Student: Which surface of the target does this antibody cover? The target is a DUF493 domain-containing protein from Spirochaetaceae.

Target sequence: MKQELQFPLIYDLRVIYGGVATEGISKITRLLKDLSIECCNEVIKPGGKPNLSRLAFSITLISKEQMDSLYSNLNSVPGIKWAT

Starting Fv: VH: EVKLHQSGAELVNPGASVKISCKAPGYTFTAKWVEWVKQRPGHGLEWIGEIHTTTGDTNYNEKFKDKATFTADTSSNTAYMQLSSLTSDDSAVYYCAKYGFLYWGQGTTVTVSS VL: DIELTQSPSSMYASLGERVTITCKASQDVNKLFNWFQQKPGKSPKTLIYHASTLQDGVPSRFSGSGSGQDYSLIISSLEFEDMGIYYCLQKGSIRPTFGGGTKLELK

Computed backbone of the complex, before any changes:
């Protein structure tokens, strides 16, 4: 079943970062501001390890193009192991 | 529309310091990043650096790290840039910007007298 | 640093003409790329962000395209109010950089 995304979309961006959580938050929020993506909350999720942080960001996406740009640019951020 | 308001023009002596303000409303965490840019005729535009007005996190262009100092007042959503040991090379228009250079301030002209 | 080579540095065009301004980055900037206009004595005004997204309040005759290292700003039908200097800017690295500008003059 194919679903069409409706924008603006409040999205839960989840990231596994290979390092200290505060470092990952800084890197990801700098990317978000460079993409002009609003982020109203960031959370350090339980279950991380000293060298592996689980992060979540509440973001507002205004278009599919912006969403595609986000994922394309996430691949370029050093230390990101996985993103939803 | 987001409006960024900068402090007024400055005429200063060589060797002095100047502090420029940028009042930049922003209610979300992403919206609290402020960029600083220098514009000189014949030298184009140069990124000086950025500050997060809530956390105080900064990133400086290496060229400006000994020239510019960023501070912020979280309660007023105001970012500041102090320029030290002023020379004629520091005479320029300085801009603040937000949202990844989506919105720009009106500019602050700094003139260093000879 | 990522260098932006903006072309042309200046140009002359007539009302109603299609205008194309180009900017080449020395490295892939992955559409982290803006175009802005600056009129004499005024602050910059963003036209395009994310390579192709039109800023609210900007006339639809402006458009942007490109990916990787090659980006273009297009004015489909030049108007009198479009006179000024156009700049590109990349934010695909830690240090944002700017093109040298294109001075657009009317006939």
């Amino acid at each position: 079943m194919k679903q069409e995304l409706q924008f603006p979309l409040i999205y839960d961006l989840r990231v596994i970062y290979g390092g200290v959580a505060t470092e990952g938050i800084s890197k990801i929020t700098r990317l978000l501001k460079d993409l002009s993506i609003e982020c109203c909350n960031e959370v350090i999720k339980p279950g991380g390890k000293p060298n592996l942080s689980r992060l979540a960001f509440s973001i507002t996406l205004i278009s599919k193009e912006q969403m595609d740009s986000l994922y394309s640019n996430l691949n370029s951020v050093p230390g990101i192991k996985w993103a939803t | 529309e987001v409006k960024l308001h900068q402090s007024g023009a400055e005429l200063v002596n060589p060797g002095a310091s100047v502090k420029i303000s940028c009042k930049a409303p922003g209610y979300t965490f992403t919206a609290k990043w402020v960029e600083w840019v220098k514009q000189r005729p014949g030298h184009g535009l140069e990124w000086i650096g950025e500050i997060h007005t809530t956390t105080g996190d900064t990133n400086y262009n290496e060229k400006f790290k000994d020239k510019a100092t960023f501070t912020a007042d979280t309660s007023s959503n105001t970012a500041y840039m102090q320029l030290s040991s002023l020379t004629s090379d520091d005479s320029a228009v300085y801009y603040c910007a937000k949202y990844g250079f989506l919105y720009w301030g009106q500019g602050t002209t700094v003139t260093v007298s000879s | 640093d990522i260098e932006l080579t903006q072309s042309p540095s200046s140009m002359y065009a007539s009302l109603g003409e299609r205008v194309t301004i180009t900017c080449k980055a020395s490295q892939d900037v992955n559409k982290l790329f803006n175009w802005f206009q600056q009129k004499p004595g005024k602050s910059p005004k963003t036209l395009i962000y994310h390579a192709s997204t039109l800023q609210d309040g900007v006339p639809s005759r402006f458009s942007g395209s490109g990916s990787g290292q090659d980006y273009s700003l297009i004015i489909s039908s030049l108007e009198f109010e479009d006179m000024g200097i156009y700049y590109c800017l990349q934010k695909g690295s830690i240090r944002p950089t700017f093109g040298g500008g294109t001075k657009l003059e009317l006939k």

Tutor: It covers a helix bearing Arg30, Lys33 and Asp34, the following loop from Ser36 to Cys39, and part of a second helix around Asn73. H: and L: mark the antibody's heavy and light chains, each numbered sequentially; unprefixed residues are the target's. All structures and binding changes here come from a model's prediction of each variant's interface, not from measurement.

Student: What does H:T28I/H:Y99N/L:L32N do?

Tutor: H:Thr28 and H:Tyr99 hydrogen-bond to Glu38, while L:Leu32 rests against Asp34, Leu35 and Asn73. The variant comes out behind in the prediction, with no reliable pose to show which swap matters.

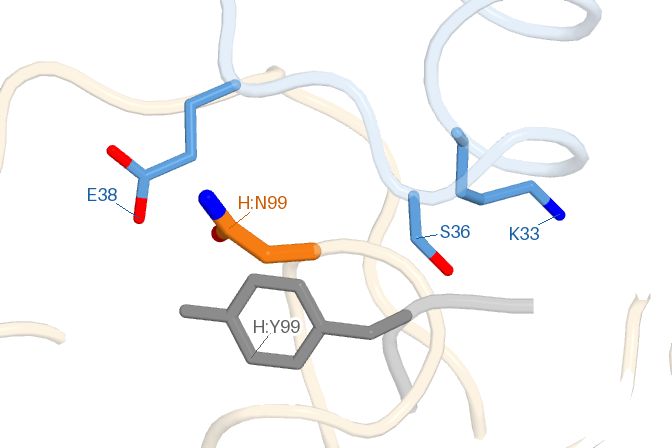
H:Y99N near Lys33, Ser36 and Glu38, with the old side chain gray, the new one orange and target residues blue. Throughout, dashed lines are the polar contacts of just the one model drawn; the discussion ignores those that don't recur across predictions.

Student: H:Glu35 forms a salt bridge with Lys33 but lies near the like-charged Asp34. What about H:E35D?

Tutor: Predicted affinity falls, and the binding mode becomes uncertain. Aspartate keeps the charge but may be too short to reach Lys33 well.

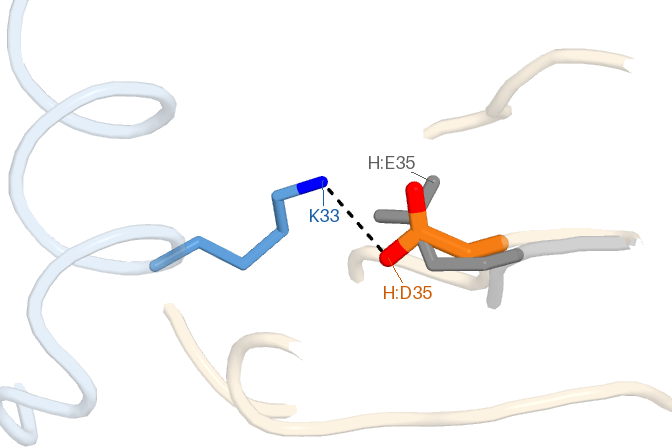
H:E35D beside Lys33.

Student: And H:F29T/H:A31K/H:E50Y?

Tutor: H:Phe29 touches Thr29 and Cys39, H:Ala31 has no steady partner, and H:Glu50 pairs with Arg30 and Lys33. This combination is expected to reduce affinity. The model cannot place it firmly, though removing an acid facing two positive charges is a plausible cause.

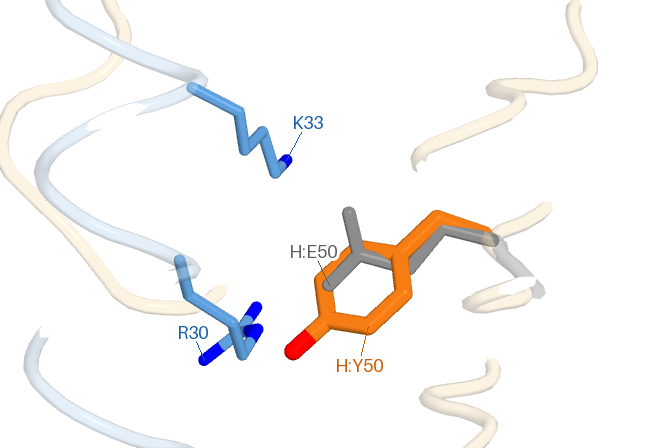
H:E50Y overlaid on the baseline pose, with Arg30 and Lys33.

Student: In CDR-H3, H:Tyr99 bonds to Glu38 and, through its backbone, to Ser36. How does H:Y99L fare?

Tutor: Predicted affinity rises sharply, making this the baseline. Leucine keeps the backbone bond and nestles against Ser36, Ile37 and Glu38. Its compact, branched side chain apparently fits this loop well enough to outweigh the lost Glu38 bond and a few lost light-chain contacts.

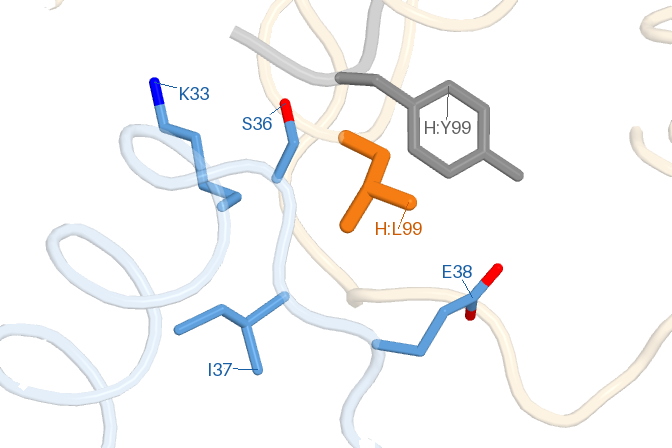
H:Y99L with Lys33, Ser36, Ile37 and Glu38.

Student: What happens with H:E50D/H:Y103R/L:I94V?

Tutor: H:Glu50 bridges Arg30 and Lys33, H:Tyr103 makes no regular contact, and the L:Ile94 backbone bonds to Arg30. The variant falls behind in the prediction. H:Asp50 reaches only Lys33 and L:Val94 merely grazes Arg30, so a looser hold on that arginine may be responsible.

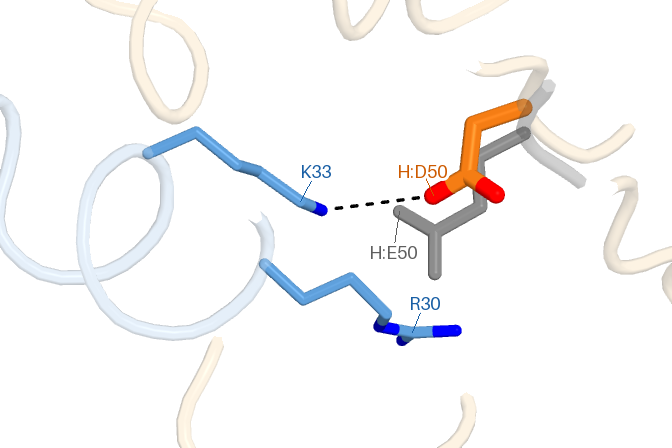
H:E50D with Arg30 and Lys33.

Student: How about H:F29L/H:D57E/L:L32R?

Tutor: In this baseline H:Phe29 lies against Cys40, H:Asp57 bonds to Ser26, and L:Leu32 touches Leu35. Predicted affinity is about level, so the baseline stays. L:Arg32 bonds to Asn73 and the CDR-H1 backbone to Glu38, but the Ser26 bond and some packing disappear, perhaps cancelling the gains.

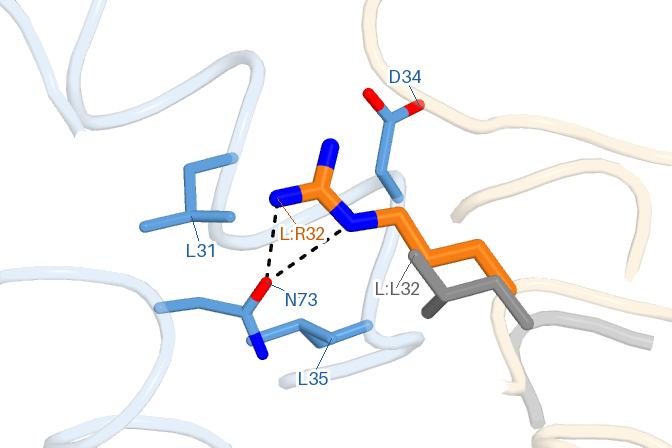
L:L32R among Leu31, Asp34, Leu35 and Asn73.

Student: What about H:E50T alone, at the glutamate between Arg30 and Lys33?

Tutor: It is expected to reduce affinity greatly, and no dependable pose emerges. Short, neutral threonine can form neither salt bridge, which suggests that this acid anchors the interface.

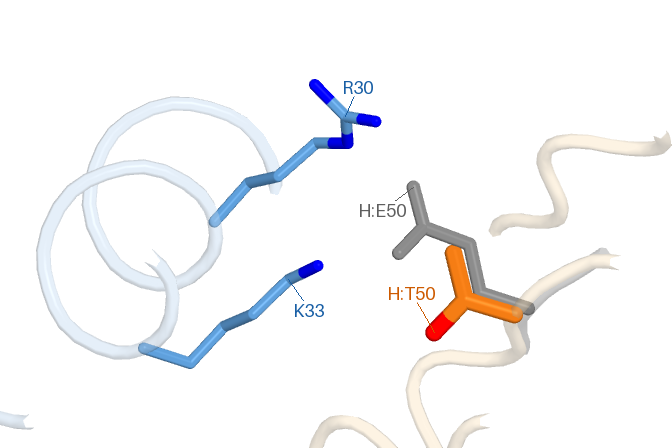
H:E50T overlaid on the baseline pose, with Arg30 and Lys33.

Student: And H:F29Y/H:N59W/H:L99W/L:H50Q?

Tutor: H:Phe29 touches Cys40, H:Asn59 brushes Arg30, H:Leu99 fits the Ser36 loop, and L:His50 meets Glu65 and Ser69. The prediction puts this far behind, without a settled pose. Tryptophan could crowd the loop, but any of the swaps might contribute.

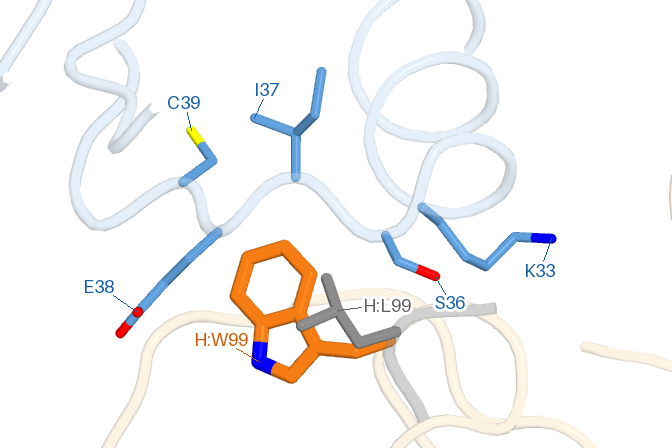
H:L99W with Lys33, Ser36, Ile37, Glu38 and Cys39.

Student: H:Ala31 only skims Cys39. Does H:A31S change anything?

Tutor: Predicted affinity hardly moves, and the swap is not kept. Serine lightly touches Lys33 and Cys39, and its hydroxyl finds no steady partner.

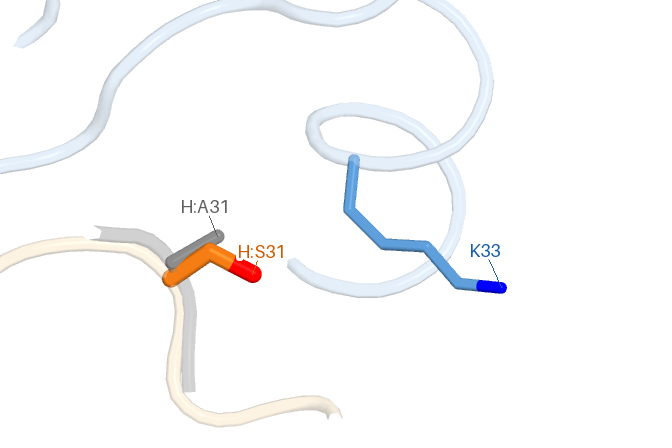
H:A31S near Lys33.

Student: What does H:L99G do, given leucine's packing along Ser36, Ile37 and Glu38?

Tutor: It comes out behind in the prediction. The backbone bond to Ser36 survives but the packing goes, implying that leucine's side chain makes its own contribution.

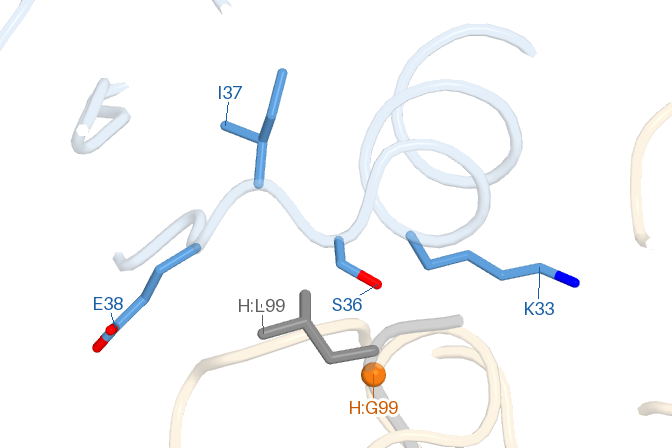
H:L99G with Lys33, Ser36, Ile37 and Glu38.

Student: How does H:H52Y/H:D57H/L:P96Y compare?

Tutor: H:His52 bonds to Thr29 and H:Asp57 to Ser26, while L:Pro96 has no lasting contact. The set is expected to enhance affinity and becomes the baseline. H:Tyr52 covers Ile25 and Thr29 and bonds to Glu42, L:Tyr96 bonds to Arg30, Lys33 and Asp34, and H:His57 simply rests on Ser26. Tyrosine's ring and hydroxyl plausibly suit these partly polar surfaces, though the credit cannot be divided.

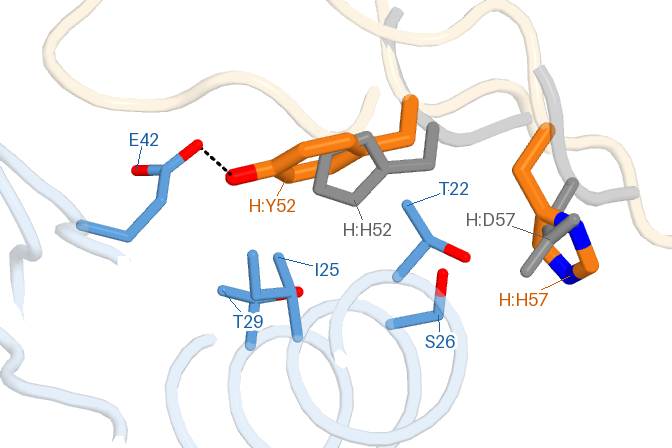
H:H52Y/H:D57H with Thr22, Ile25, Ser26, Thr29 and Glu42.

Student: What follows from H:E35R/H:Y52G/L:N30E?

Tutor: H:Glu35 pairs with Lys33, H:Tyr52 spans Ile25, Thr29 and Glu42, and L:Asn30 bonds to Asn73. Predicted affinity falls steeply, leaving no trustworthy pose. Arginine might repel Lys33, and glycine has no side chain to replace the ring.

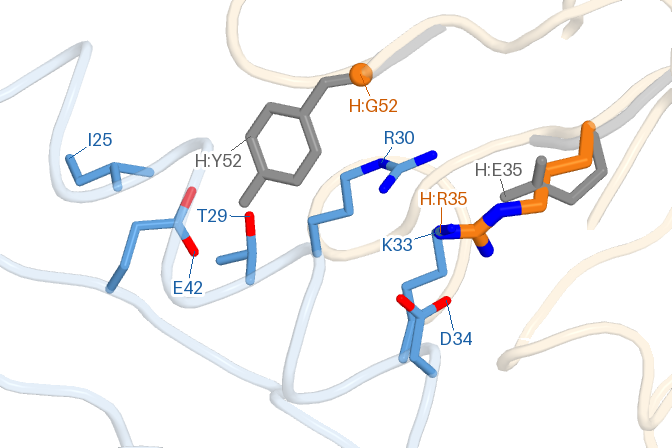
H:Y52G/H:E35R overlaid on the baseline pose, with Ile25, Thr29, Arg30, Lys33, Asp34 and Glu42.

Student: And H:E35Y/H:Y52K/H:H57Q?

Tutor: The first two positions hold the contacts just described, and H:His57 leans on Ser26. This lands far behind in the prediction. The pose is unresolved, but losing the Lys33 salt bridge and the ring at H:52 could both matter.

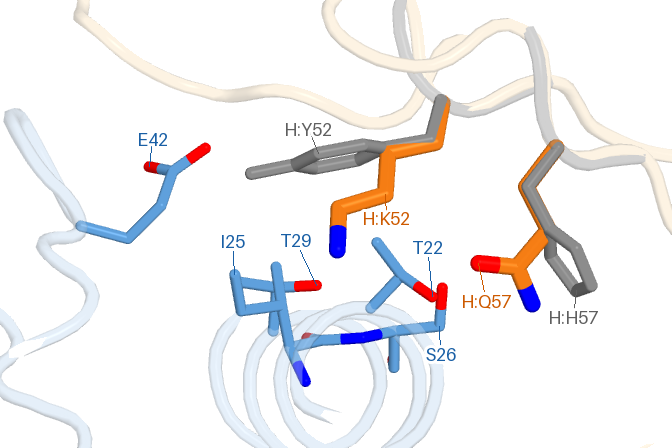
H:Y52K/H:H57Q overlaid on the baseline pose, with Thr22, Ile25, Ser26, Thr29 and Glu42.

Student: What about H:F29H/H:N59G/H:G100R/H:L102I?

Tutor: H:Phe29 now has no steady contact, H:Asn59 grazes Arg30, H:Gly100 bonds backbone to backbone with Lys33, and H:Leu102 touches Ser36. The swaps are expected to reduce affinity severely, and the model finds no convincing placement. One possibility is that arginine cannot fit where glycine approaches the helix so closely.

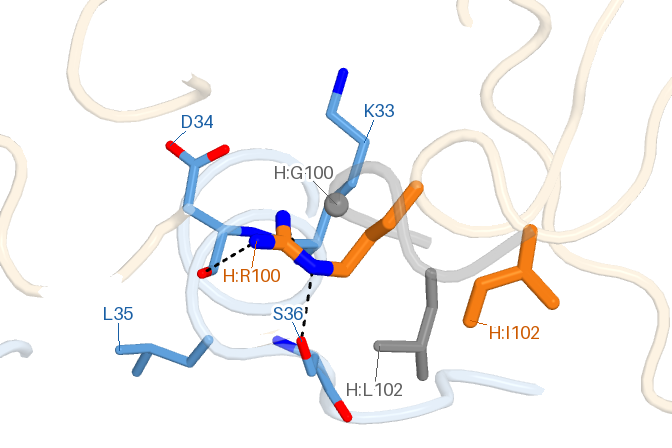
H:G100R/H:L102I with Lys33, Asp34, Leu35 and Ser36.

Student: L:Lys91 lies against Asp34 and bonds to its backbone. How does L:K91H do?

Tutor: Predicted affinity drops a long way. Histidine still bonds to Asp34, but H:Leu99 loses its hold on Ser36 and H:Gly100 its bond to Lys33. The rigid, mostly neutral ring may unsettle the neighboring CDR-H3 where flexible lysine fits.

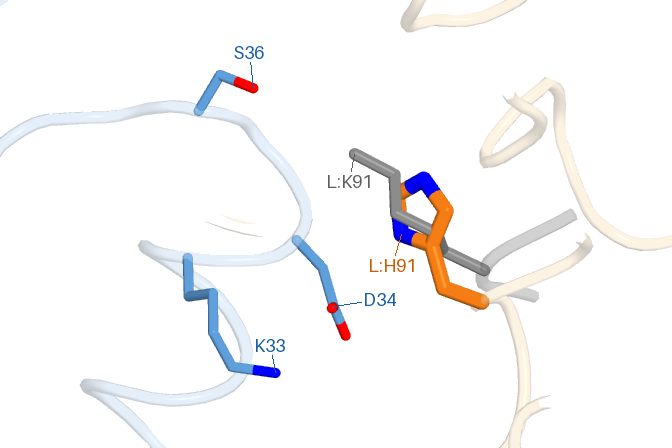
L:K91H with Lys33, Asp34 and Ser36.

Student: And H:F29V/H:A31S/H:L102M/L:Q55M?

Tutor: H:Phe29 and L:Gln55 have no steady partners, H:Ala31 skims Cys39, and H:Leu102 touches Ser36. This comes out ahead in the prediction and is carried forward. The backbones of H:Thr30 and H:Ser31 now bond to Glu38, and H:Leu99 gains packing against Lys33. H:Met102 still meets Ser36, while L:Met55 stays clear of the target. CDR-H1 may settle better, but H:A31S alone made little difference earlier, and no single swap can claim the gain.

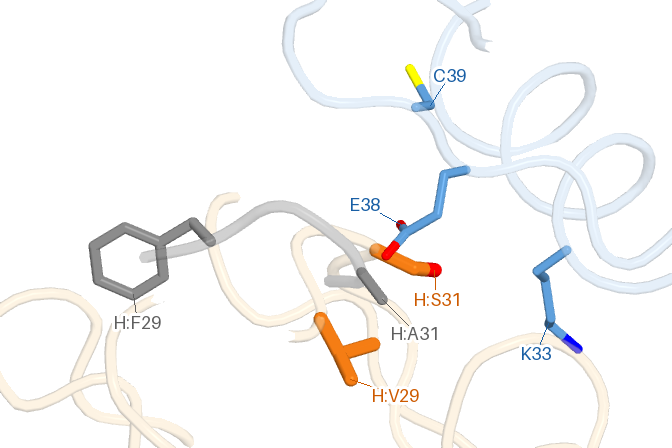
H:A31S/H:F29V with Lys33, Glu38 and Cys39.

Student: What does H:Y52N/H:H57D/H:L99V/L:L32H give?

Tutor: H:Tyr52 covers Ile25 and Thr29, H:His57 brushes Ser26, H:Leu99 contacts Lys33 and the loop, and L:Leu32 touches Leu35. Predicted affinity falls heavily. H:Asn52, H:Asp57 and L:His32 bond to Thr29, Ser26 and Asn73 respectively, yet the Ile25 packing goes, H:Val99 misses Lys33 and Ile37, and the CDR-H1 backbone bonds to Glu38 vanish. The new bonds seem poor compensation.

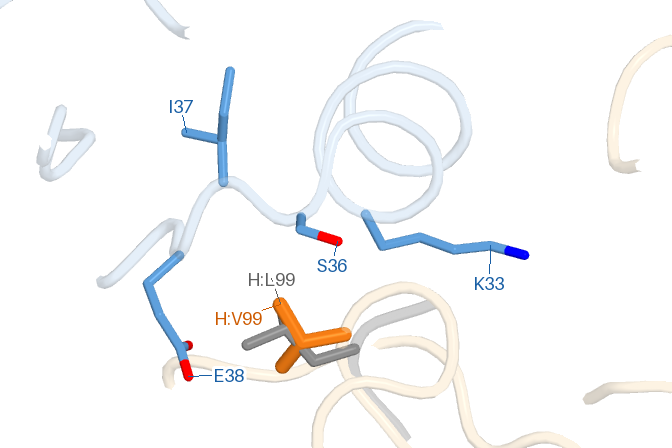
H:L99V with Lys33, Ser36, Ile37 and Glu38.

Student: How about H:T30I/H:Y52R/H:G100A/L:Y96H?

Tutor: H:Thr30 bonds to Glu38 and Cys39, H:Tyr52 to Glu42, H:Gly100 to Lys33, and L:Tyr96 to Arg30, Lys33 and Asp34. The variant ends up far behind in the prediction. H:Ile30 loses contact, and neither H:Ala100 nor L:His96 bonds to Lys33. H:Arg52 gains a salt bridge with Glu42 but gives up the packing, so the combined losses probably dominate.

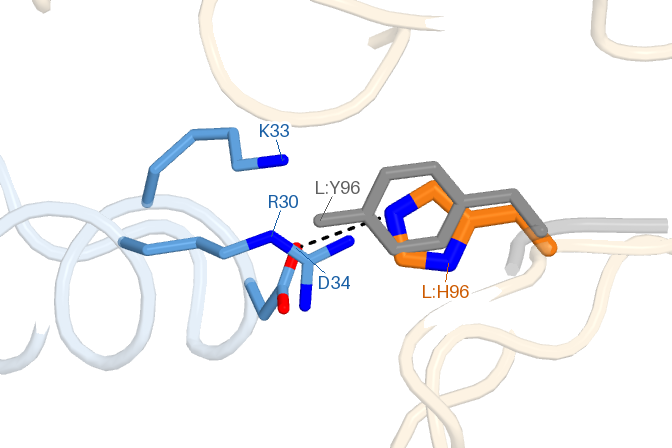
L:Y96H with Arg30, Lys33 and Asp34.

Student: Which design is best overall?

Tutor: The one carrying H:F29V/H:A31S/H:H52Y/H:D57H/H:Y99L/H:L102M/L:Q55M/L:P96Y. Its interface is confidently modelled, and it comes out far ahead of the start in the prediction.

Final Fv: VH: EVKLHQSGAELVNPGASVKISCKAPGYTVTSKWVEWVKQRPGHGLEWIGEIYTTTGHTNYNEKFKDKATFTADTSSNTAYMQLSSLTSDDSAVYYCAKLGFMYWGQGTTVTVSS VL: DIELTQSPSSMYASLGERVTITCKASQDVNKLFNWFQQKPGKSPKTLIYHASTLMDGVPSRFSGSGSGQDYSLIISSLEFEDMGIYYCLQKGSIRYTFGGGTKLELK

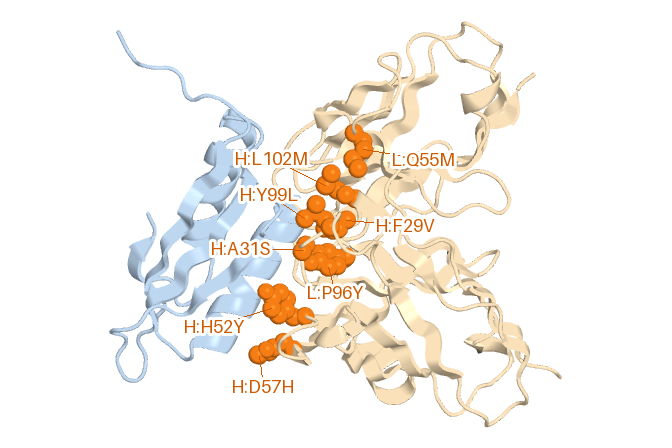
The whole final complex, with the target pale blue, the binder pale orange and side chains that differ from the start as orange spheres.

Student: So what does this target want from a binder?

Tutor: The predictions favor long acidic side chains at H:35 and H:50 facing Lys33 and Arg30, with H:Trp33 packed alongside. They favor leucine at H:99 against the Ser36 loop and lysine at L:91 beside Asp34. With evidence only from combined swaps, they also favor tyrosines at H:52 and L:96, glycine at H:100, and threonine at H:30 bonding to Glu38 and Cys39. They argue against shortening or neutralizing the acids, putting a ring or a much smaller residue at H:99, and giving up close packing for scattered polar contacts.